Substitutions in a minibinder against a Tol-pal system-associated acyl-CoA thioesterase

The target was the Tol-pal system-associated acyl-CoA thioesterase from Betaproteobacteria.

Target sequence: MARDAPAVVHRLPLRVYWEDTDAGGIVFYANYLKFFERARTEWLRALGVQQQAMRERTGAIFVVTHTSMRFRAPARLDDALQVTVAVRHTGRASLEVAQQAWRVQRPPAAWPPHADEPEPHGNAEPDRETLLVDGDVRIGCVDAASLRPCRIPADILELLP

Starting binder: SPAFQVVVMSWPDSEDGPRRLTIYAELTLEAARRRARALLDEIPDAEEVDIYHRGERVAVVYR

Folding the sequences together gives this model.
Amino acid sequence: MARDAPAVVHRLPLRVYWEDTDAGGIVFYANYLKFFERARTEWLRALGVQQQAMRERTGAIFVVTHTSMRFRAPARLDDALQVTVAVRHTGRASLEVAQQAWRVQRPPAAWPPHADEPEPHGNAEPDRETLLVDGDVRIGCVDAASLRPCRIPADILELLP
Amino acid sequence: SPAFQVVVMSWPDSEDGPRRLTIYAELTLEAARRRARALLDEIPDAEEVDIYHRGERVAVVYR
């Protein structure tokens, strides 16, 4: 029984587009920062939290203070991905989240077929999901004007795990 | 983001292991340069640390 893994609180489906790839057709690693940010944004939106509205009401914003990402396998044009958010720790002025990018290898009903590029990701065994990137993100709450740390607004903090 | 992003790529486990991207945010270029030097000291296999501001590389710190 898995007892210590953080529960995934959000999954963002996305497809790799040309704009996400380098000349070799592989996702440029810095674009995972954008994928992770979109997933956090959609997670917060699902909780009813939008950063601009939070700033206007309270003067506080969330900023990323540290990111670490480990690249385990590449993603290619037209791959269907799921980007996860899991919360490791909620502090009074900070959040620590684990985020992962997974490739879904289901039949391509949700995206155009790509019959010419069947490529094993590490070996030949069939797999429905492949871990591509494993990341840790530290997020601080700061006053938007001064960028000094401040507390997460209480009504927002109550929504966080 | 108004912050300076201090970015380094490393191979902490081995040549066979996954690459690791590490990023810190700092409020000033001076703080970003100090972070970059600290990262080079802490990460033996890192050759350089890039500093970005508003999506553009504004400095590089070499070993």
């Amino acid at each position: 029984m898995a007892r210590d893994a953080p529960a995934v609180v959000h999954r963002l489906p996305l497809r790799v587009y040309w704009e996400d790839t380098d000349a070799g057709g592989i996702v440029f690693y810095a674009n995972y920062l954008k994928f992770f940010e979109r997933a956090r944004t959609e997670w917060l939106r699902a909780l009813g939290v939008q950063q601009q509205a939070m700033r206007e009401r309270t003067g506080a914003i969330f900023v990323v203070t540290h990111t670490s990402m480990r690249f385990r396998a590449p993603a290619r044009l037209d791959d269907a991905l799921q980007v996860t958010v899991a919360v490791r720790h909620t502090g009074r002025a900070s959040l620590e989240v684990a985020q992962q990018a997974w490739r879904v290898q289901r039949p391509p009903a949700a995206w155009p077929p790509h019959a010419d590029e069947p490529e094993p990701h590490g070996n030949a065994e069939p797999d429905r999901e492949t871990l591509l990137v494993d990341g840790d993100v530290r997020i601080g709450c700061v006053d938007a004007a001064s960028l000094r740390p401040c507390r997460i607004p209480a009504d927002i903090l109550e929504l966080l795990p | 983001s108004p912050a300076f992003q201090v970015v380094v790529m490393s191979w902490p486990d081995s040549e066979d292991g996954p690459r690791r991207l590490t990023i810190y945010a700092e409020l000033t270029l001076e703080a970003a340069r100090r972070r970059a030097r600290a990262l080079l000291d802490e990460i033996p296999d890192a050759e350089e640390v890039d500093i970005y501001h508003r999506g553009e590389r504004v400095a590089v710190v070499y070993r």

Nothing was measured in a lab, so every structure and effect described here is a computed prediction.

Design 1. The predicted consequence of the binder substitutions L21F+Y24N was much weaker binding than at the start. Both positions lay on the binder's second strand, where L21 had rested against target Y29, M69 and F71 and made a backbone hydrogen bond with M69, while Y24 had leaned on target H66. The variant could not be placed reliably. Crowding at 21 or the loss of the ring at 24 could have been responsible.

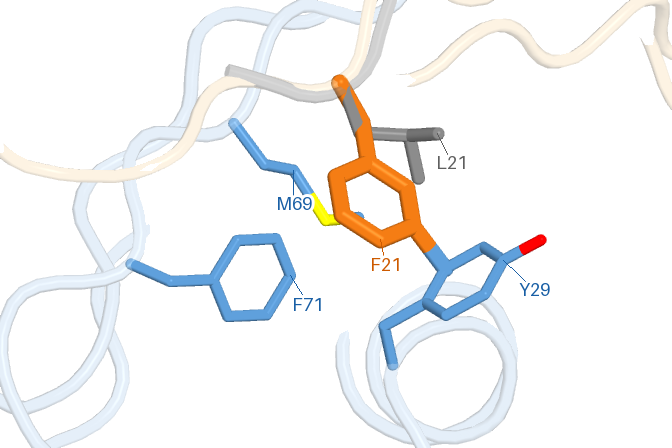
L21F beside target Y29, M69 and F71, with the old side chain gray, the new one orange and target residues blue. Throughout, dashed lines are the polar contacts of just the one model drawn; only those that persist from model to model count as bonds in the text.

Design 2. The L27R variant was predicted to bind about as well as the starting design and was not kept. The binder's loop leucine had touched target L147, whereas arginine sat near the similarly charged target R148. Giving up a hydrophobic contact for possible repulsion made little difference, suggesting a forgiving position.

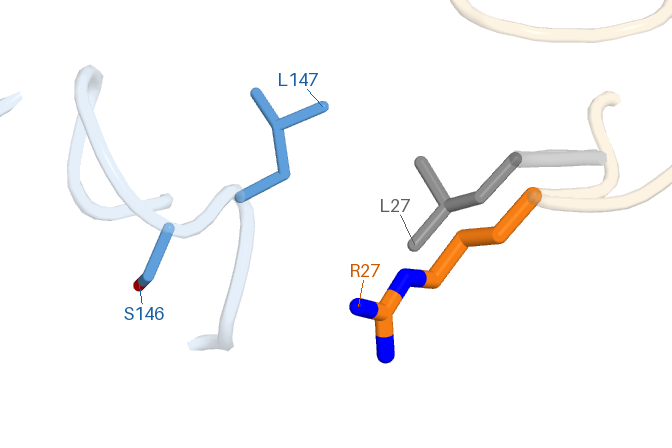
L27R with target S146 and L147.

Design 3. Y24Q seemed to hurt modelled binding. Glutamine still lay against target H66, as tyrosine had, so the contact survived. A flat aromatic ring probably made a better partner for histidine than a narrower, flexible amide side chain.

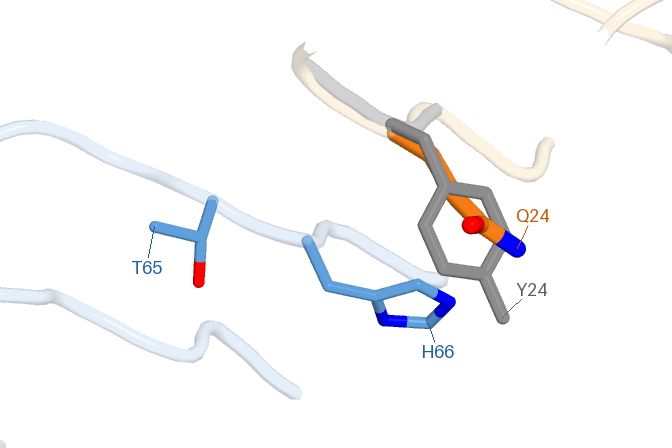
Y24Q near target T65 and H66.

Design 4. With the start still the baseline, R19W+I23N sharply lowered predicted affinity. Binder R19 and I23 had formed backbone hydrogen bonds with target F71 and T67, respectively, and I23 had also contacted L33 in a target helix. No dependable pose emerged. A polar asparagine would be a poor match for that leucine, but its effect could not be separated from the tryptophan's.

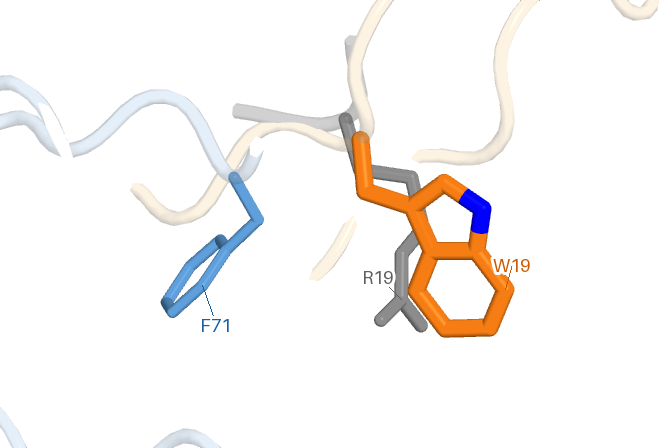
R19W beside target F71.

Design 5. Per the model, A25S+L27E moved binding downward from the start. Serine kept the binder alanine's backbone hydrogen bond and packing with target T65, and added a hydrogen bond to the backbone of target V64. Glutamate only grazed target L147. The extra hydrogen bond evidently did not cover the cost of making these two positions polar, whichever was responsible.

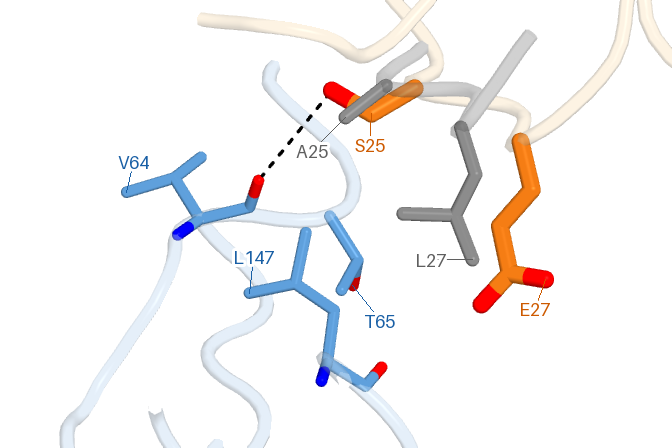
A25S+L27E with target V64, T65 and L147.

Design 6. L21Q+Y24R was flagged by the prediction as probably far looser than the starting design. There was no trustworthy pose from which to read new contacts. The pair replaced both the leucine facing target Y29, M69 and F71 and the ring beside target H66 with flexible polar side chains, plausibly undermining packing at either site.

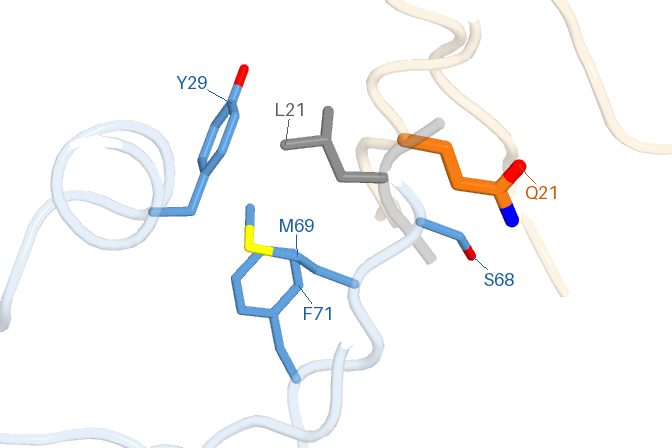
L21Q laid onto the earlier design's pose, with target Y29, S68, M69 and F71.

Design 7. R19Y resulted in greatly weakened predicted binding. Tyrosine retained the backbone hydrogen bond with target F71 and added packing against it. Binder P18 also gained contact with target F71, and binder T22 with target H66. These added contacts did not explain the loss.

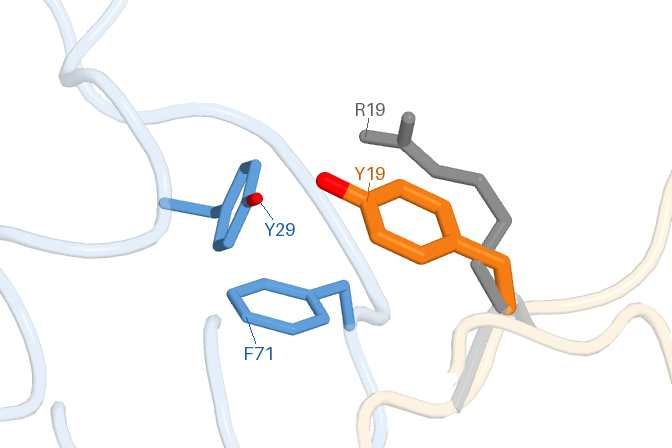
R19Y near target Y29 and F71.

Design 8. The M9L+Y24R variant was a worse predicted binder than the start. On the binder's first strand, leucine met target Y29 as methionine had. Arginine stayed against target H66, and binder I23 picked up packing with target T67. Losing the aromatic ring would fit the Y24Q result, although M9L could also have contributed.

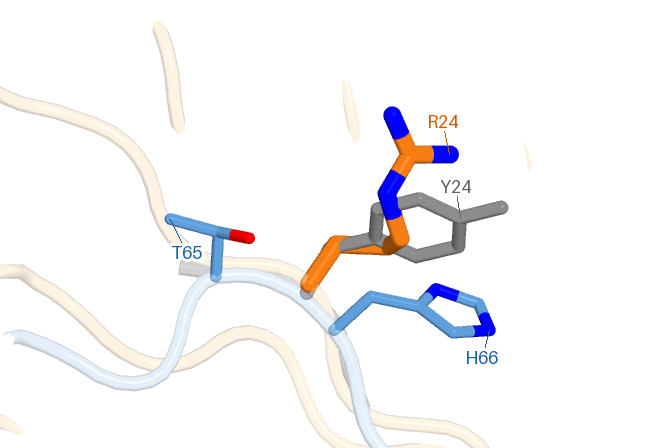
Y24R beside target T65 and H66.

Design 9. A25L+L27V appeared to harm computed binding. Binder position 25 kept its backbone hydrogen bond and packing with target T65, valine still reached target L147, and binder I23 gained contact with target T67. Nothing obvious was lost, so the contacts left the decline unexplained.

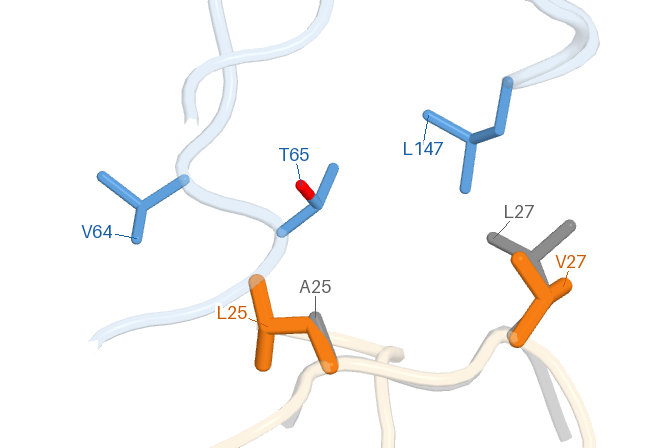
A25L+L27V with target V64, T65 and L147.

Design 10. Against the starting baseline, T22E raised predicted affinity and became the best design so far. Threonine, in the binder's second strand, had only brushed target H66, T67 and S68. Glutamate hydrogen-bonded to H66 and S68 and nestled against the serine. Its longer reach and carboxylate probably let it engage polar side chains that threonine had left unused.

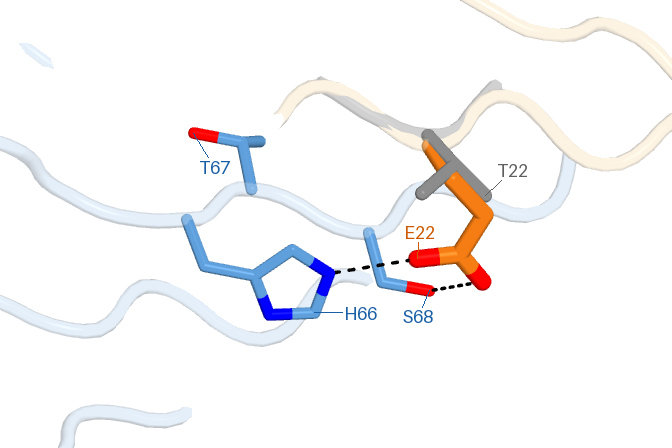
T22E opposite target H66, T67 and S68.

Design 11. Modelled binding fell when Y24Q was added to the T22E design. In this background, the binder's tyrosine had both stacked against and hydrogen-bonded to target H66, while glutamine kept the packing alone. Although an amide can form hydrogen bonds, it apparently could not reproduce the tyrosine's geometry.

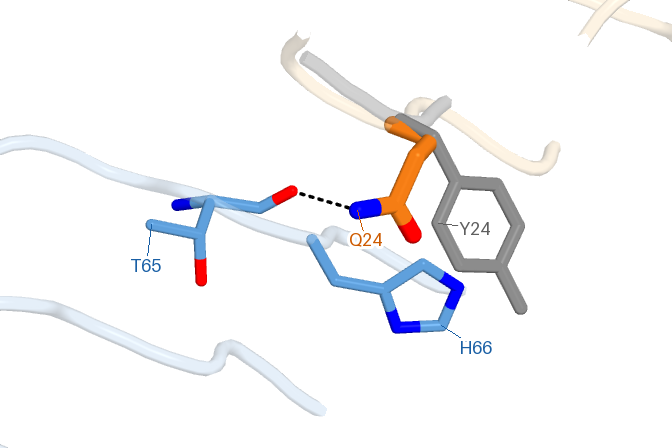
Y24Q with target T65 and H66.

Design 12. L21W was predicted to be much looser than the best design so far. Tryptophan preserved the leucine's contacts with target Y29 and F71 and its backbone hydrogen bond with target M69, but binder M9 lost contact with target Y29. The bulky indole may have disturbed the fit of the surrounding hydrophobic cluster.

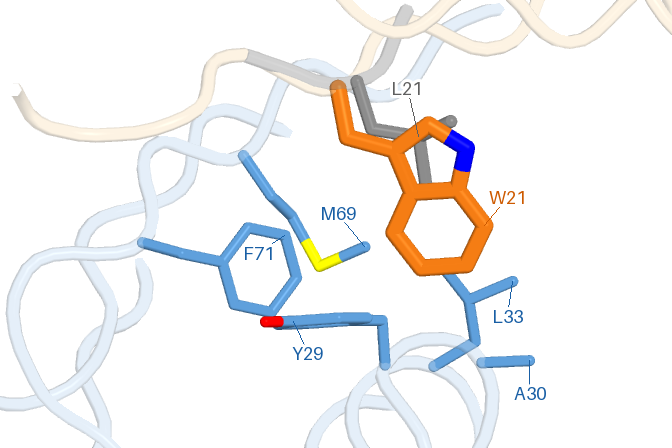
L21W among target Y29, A30, L33, M69 and F71.

Design 13. The computed consequence of R20A+L21F was far weaker binding than with T22E alone. Binder R20 had hydrogen-bonded to target S68 and lain against target R70 despite their shared charge, while L21 had met target Y29 and F71. The model found no convincing arrangement for the variant. This was consistent with a preference for leucine at 21, though removing the arginine could also have mattered.

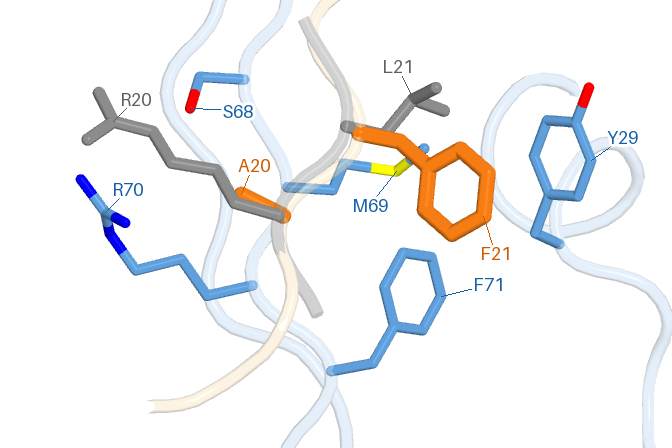
R20A+L21F with target Y29, S68, M69, R70 and F71.

Design 14. The E22N variant was a better predicted binder and replaced T22E as the best design so far. Asparagine kept the hydrogen bond to target H66 but gave up glutamate's contacts with target S68, and binder M9 gained packing against target F71. Since both glutamate and asparagine outperformed threonine, their shared bond to H66 may have been the useful feature. Why asparagine came out ahead was less clear.

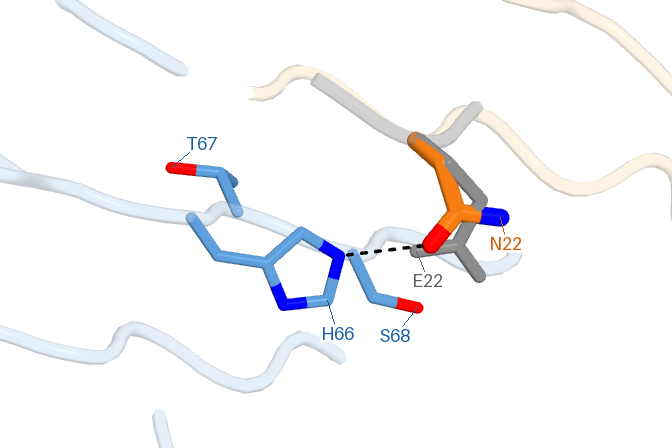
E22N opposite target H66, T67 and S68.

Design 15. R19L seemed to hurt predicted binding relative to the N22 design. Leucine held the backbone hydrogen bond with target F71 and added side-chain contact there, while binder M9 lost its own contact with that ring. As with tyrosine, extra packing from position 19 brought no net benefit, perhaps because it unsettled neighbouring residues.

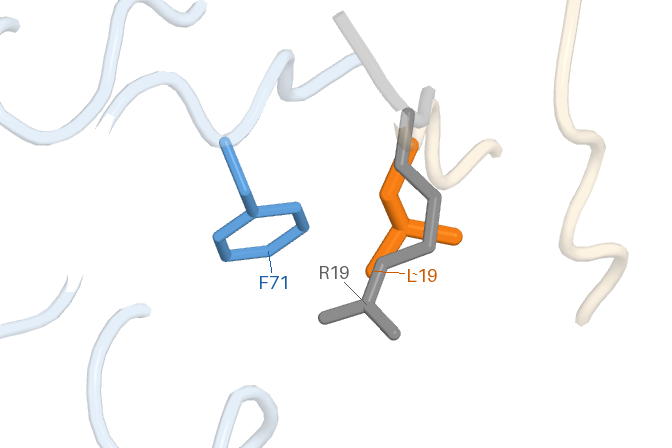
R19L beside target F71.

Design 16. With the N22 design as the baseline, Q5Y+N22E raised predicted affinity, and both substitutions were carried forward. Position 5, on the binder's first strand, had no consistent target contact before or after. Glutamate kept the bond to target H66 and restored the bond and packing with target S68. Binder P2 gained contact with target S146 and L147, and binder F4 with target V63. Meanwhile, binder M9 left target Y29 and F71, and binder P18 left target R70. Only Q5Y distinguished this sequence from design 10, which pointed to an indirect benefit from tyrosine, possibly through repositioning the binder's N-terminus.

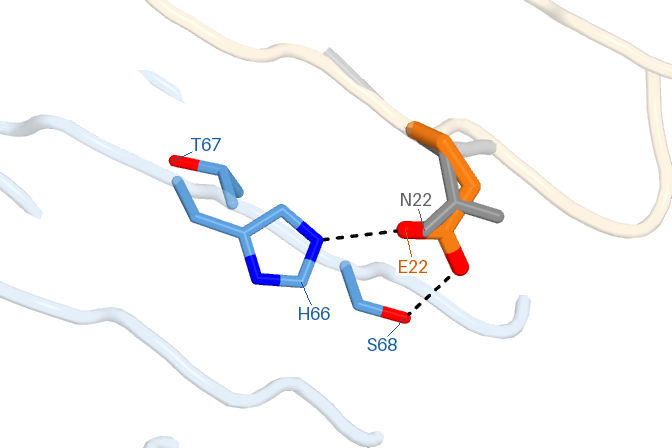
N22E with target H66, T67 and S68.

Design 17. Per the model, A3G moved binding neither clearly up nor down from the best design so far, and alanine stayed. Both residues made only glancing contact with target L147 from the binder's N-terminal loop, so the methyl group probably contributed little.

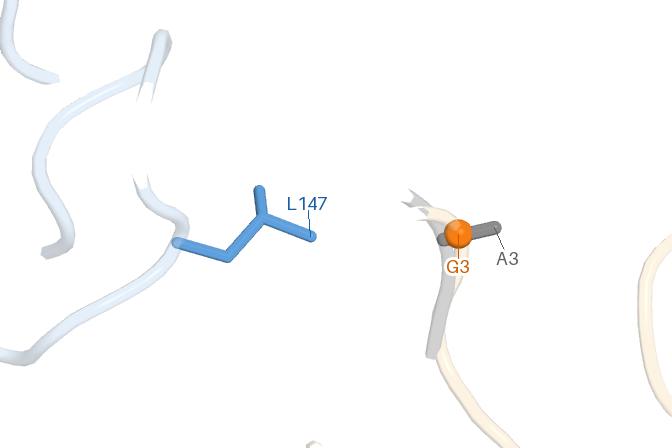
A3G near target L147.

Design 18. R19V came out of the prediction as far looser than the best design so far. Valine kept the backbone hydrogen bond with target F71 and pressed against target Y29 and F71. Binder R20 gained contact with target R70, but binder P18 and L21 both lost target Y29. The branched side chain may have disrupted more useful packing by its neighbours.

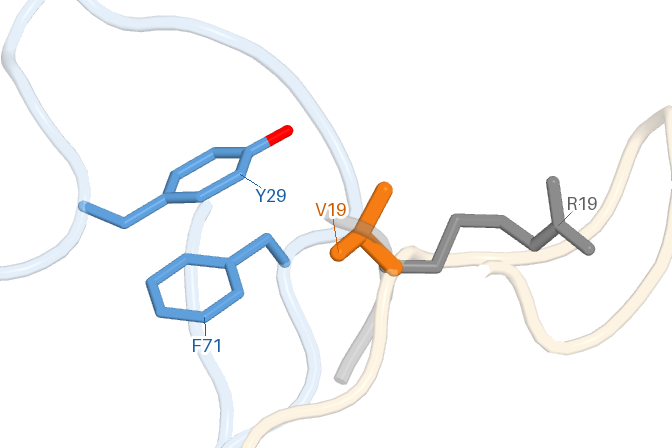
R19V beside target Y29 and F71.

Design 19. L27R roughly preserved the predicted binding of the best design so far and was not adopted. The binder leucine's contact with target L147 gave way to arginine lying against target R148. That new packing might have offset the repulsion between like charges, and the result echoed design 2.

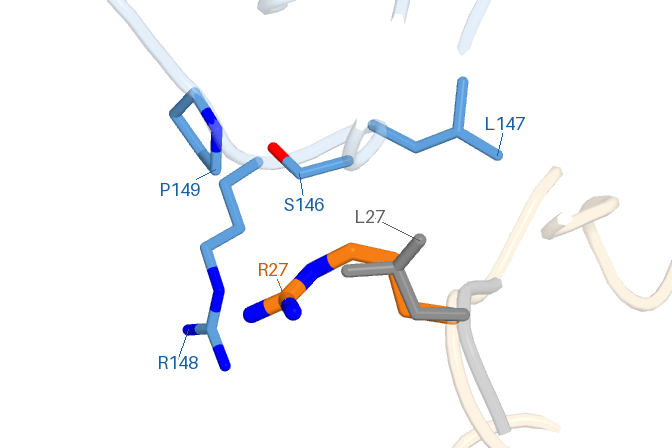
L27R with target S146, L147, R148 and P149.

The overall best was design 16, which differed from the start by Q5Y+T22E. It was predicted to bind far better than the starting binder, with a confidently modelled interface.

Final binder: SPAFYVVVMSWPDSEDGPRRLEIYAELTLEAARRRARALLDEIPDAEEVDIYHRGERVAVVYR

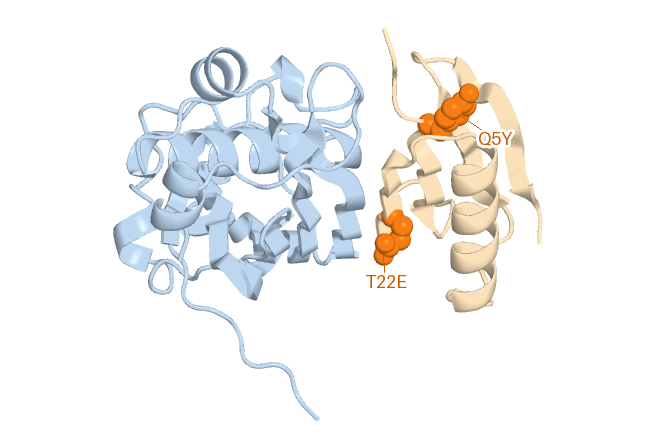
The whole final complex, with the target pale blue, the binder pale orange and the Q5Y+T22E side chains as orange spheres.

For this target, the predictions favored a binder strand running alongside the target's own, with binder R19, L21, I23 and A25 making backbone hydrogen bonds to target F71, M69, T67 and T65, respectively. On one face, medium-sized aliphatic side chains suited the hydrophobic patch: binder L21 against target Y29, M69 and F71, and binder I23 against target L33, with binder P18 also covering the two rings. On the other face, the predictions preferred glutamate or asparagine at binder position 22 to hydrogen-bond with target H66, and tyrosine at 24 to pack against and bond with the same histidine. Binder P2, F4 and L27 added nonpolar contacts around target V63, S146 and L147, and binder Y5 appeared to help indirectly.

The predictions tolerated glycine at binder position 3 and arginine at 27. They disfavored aromatic or aliphatic replacements for R19, even when these added contacts, as well as tryptophan at 21 and glutamine at 24. The other substitutions at 21 and 24, and those at 9, 20, 23 and 25, lost ground in pairs and were never tried alone, so the case for avoiding each was less certain.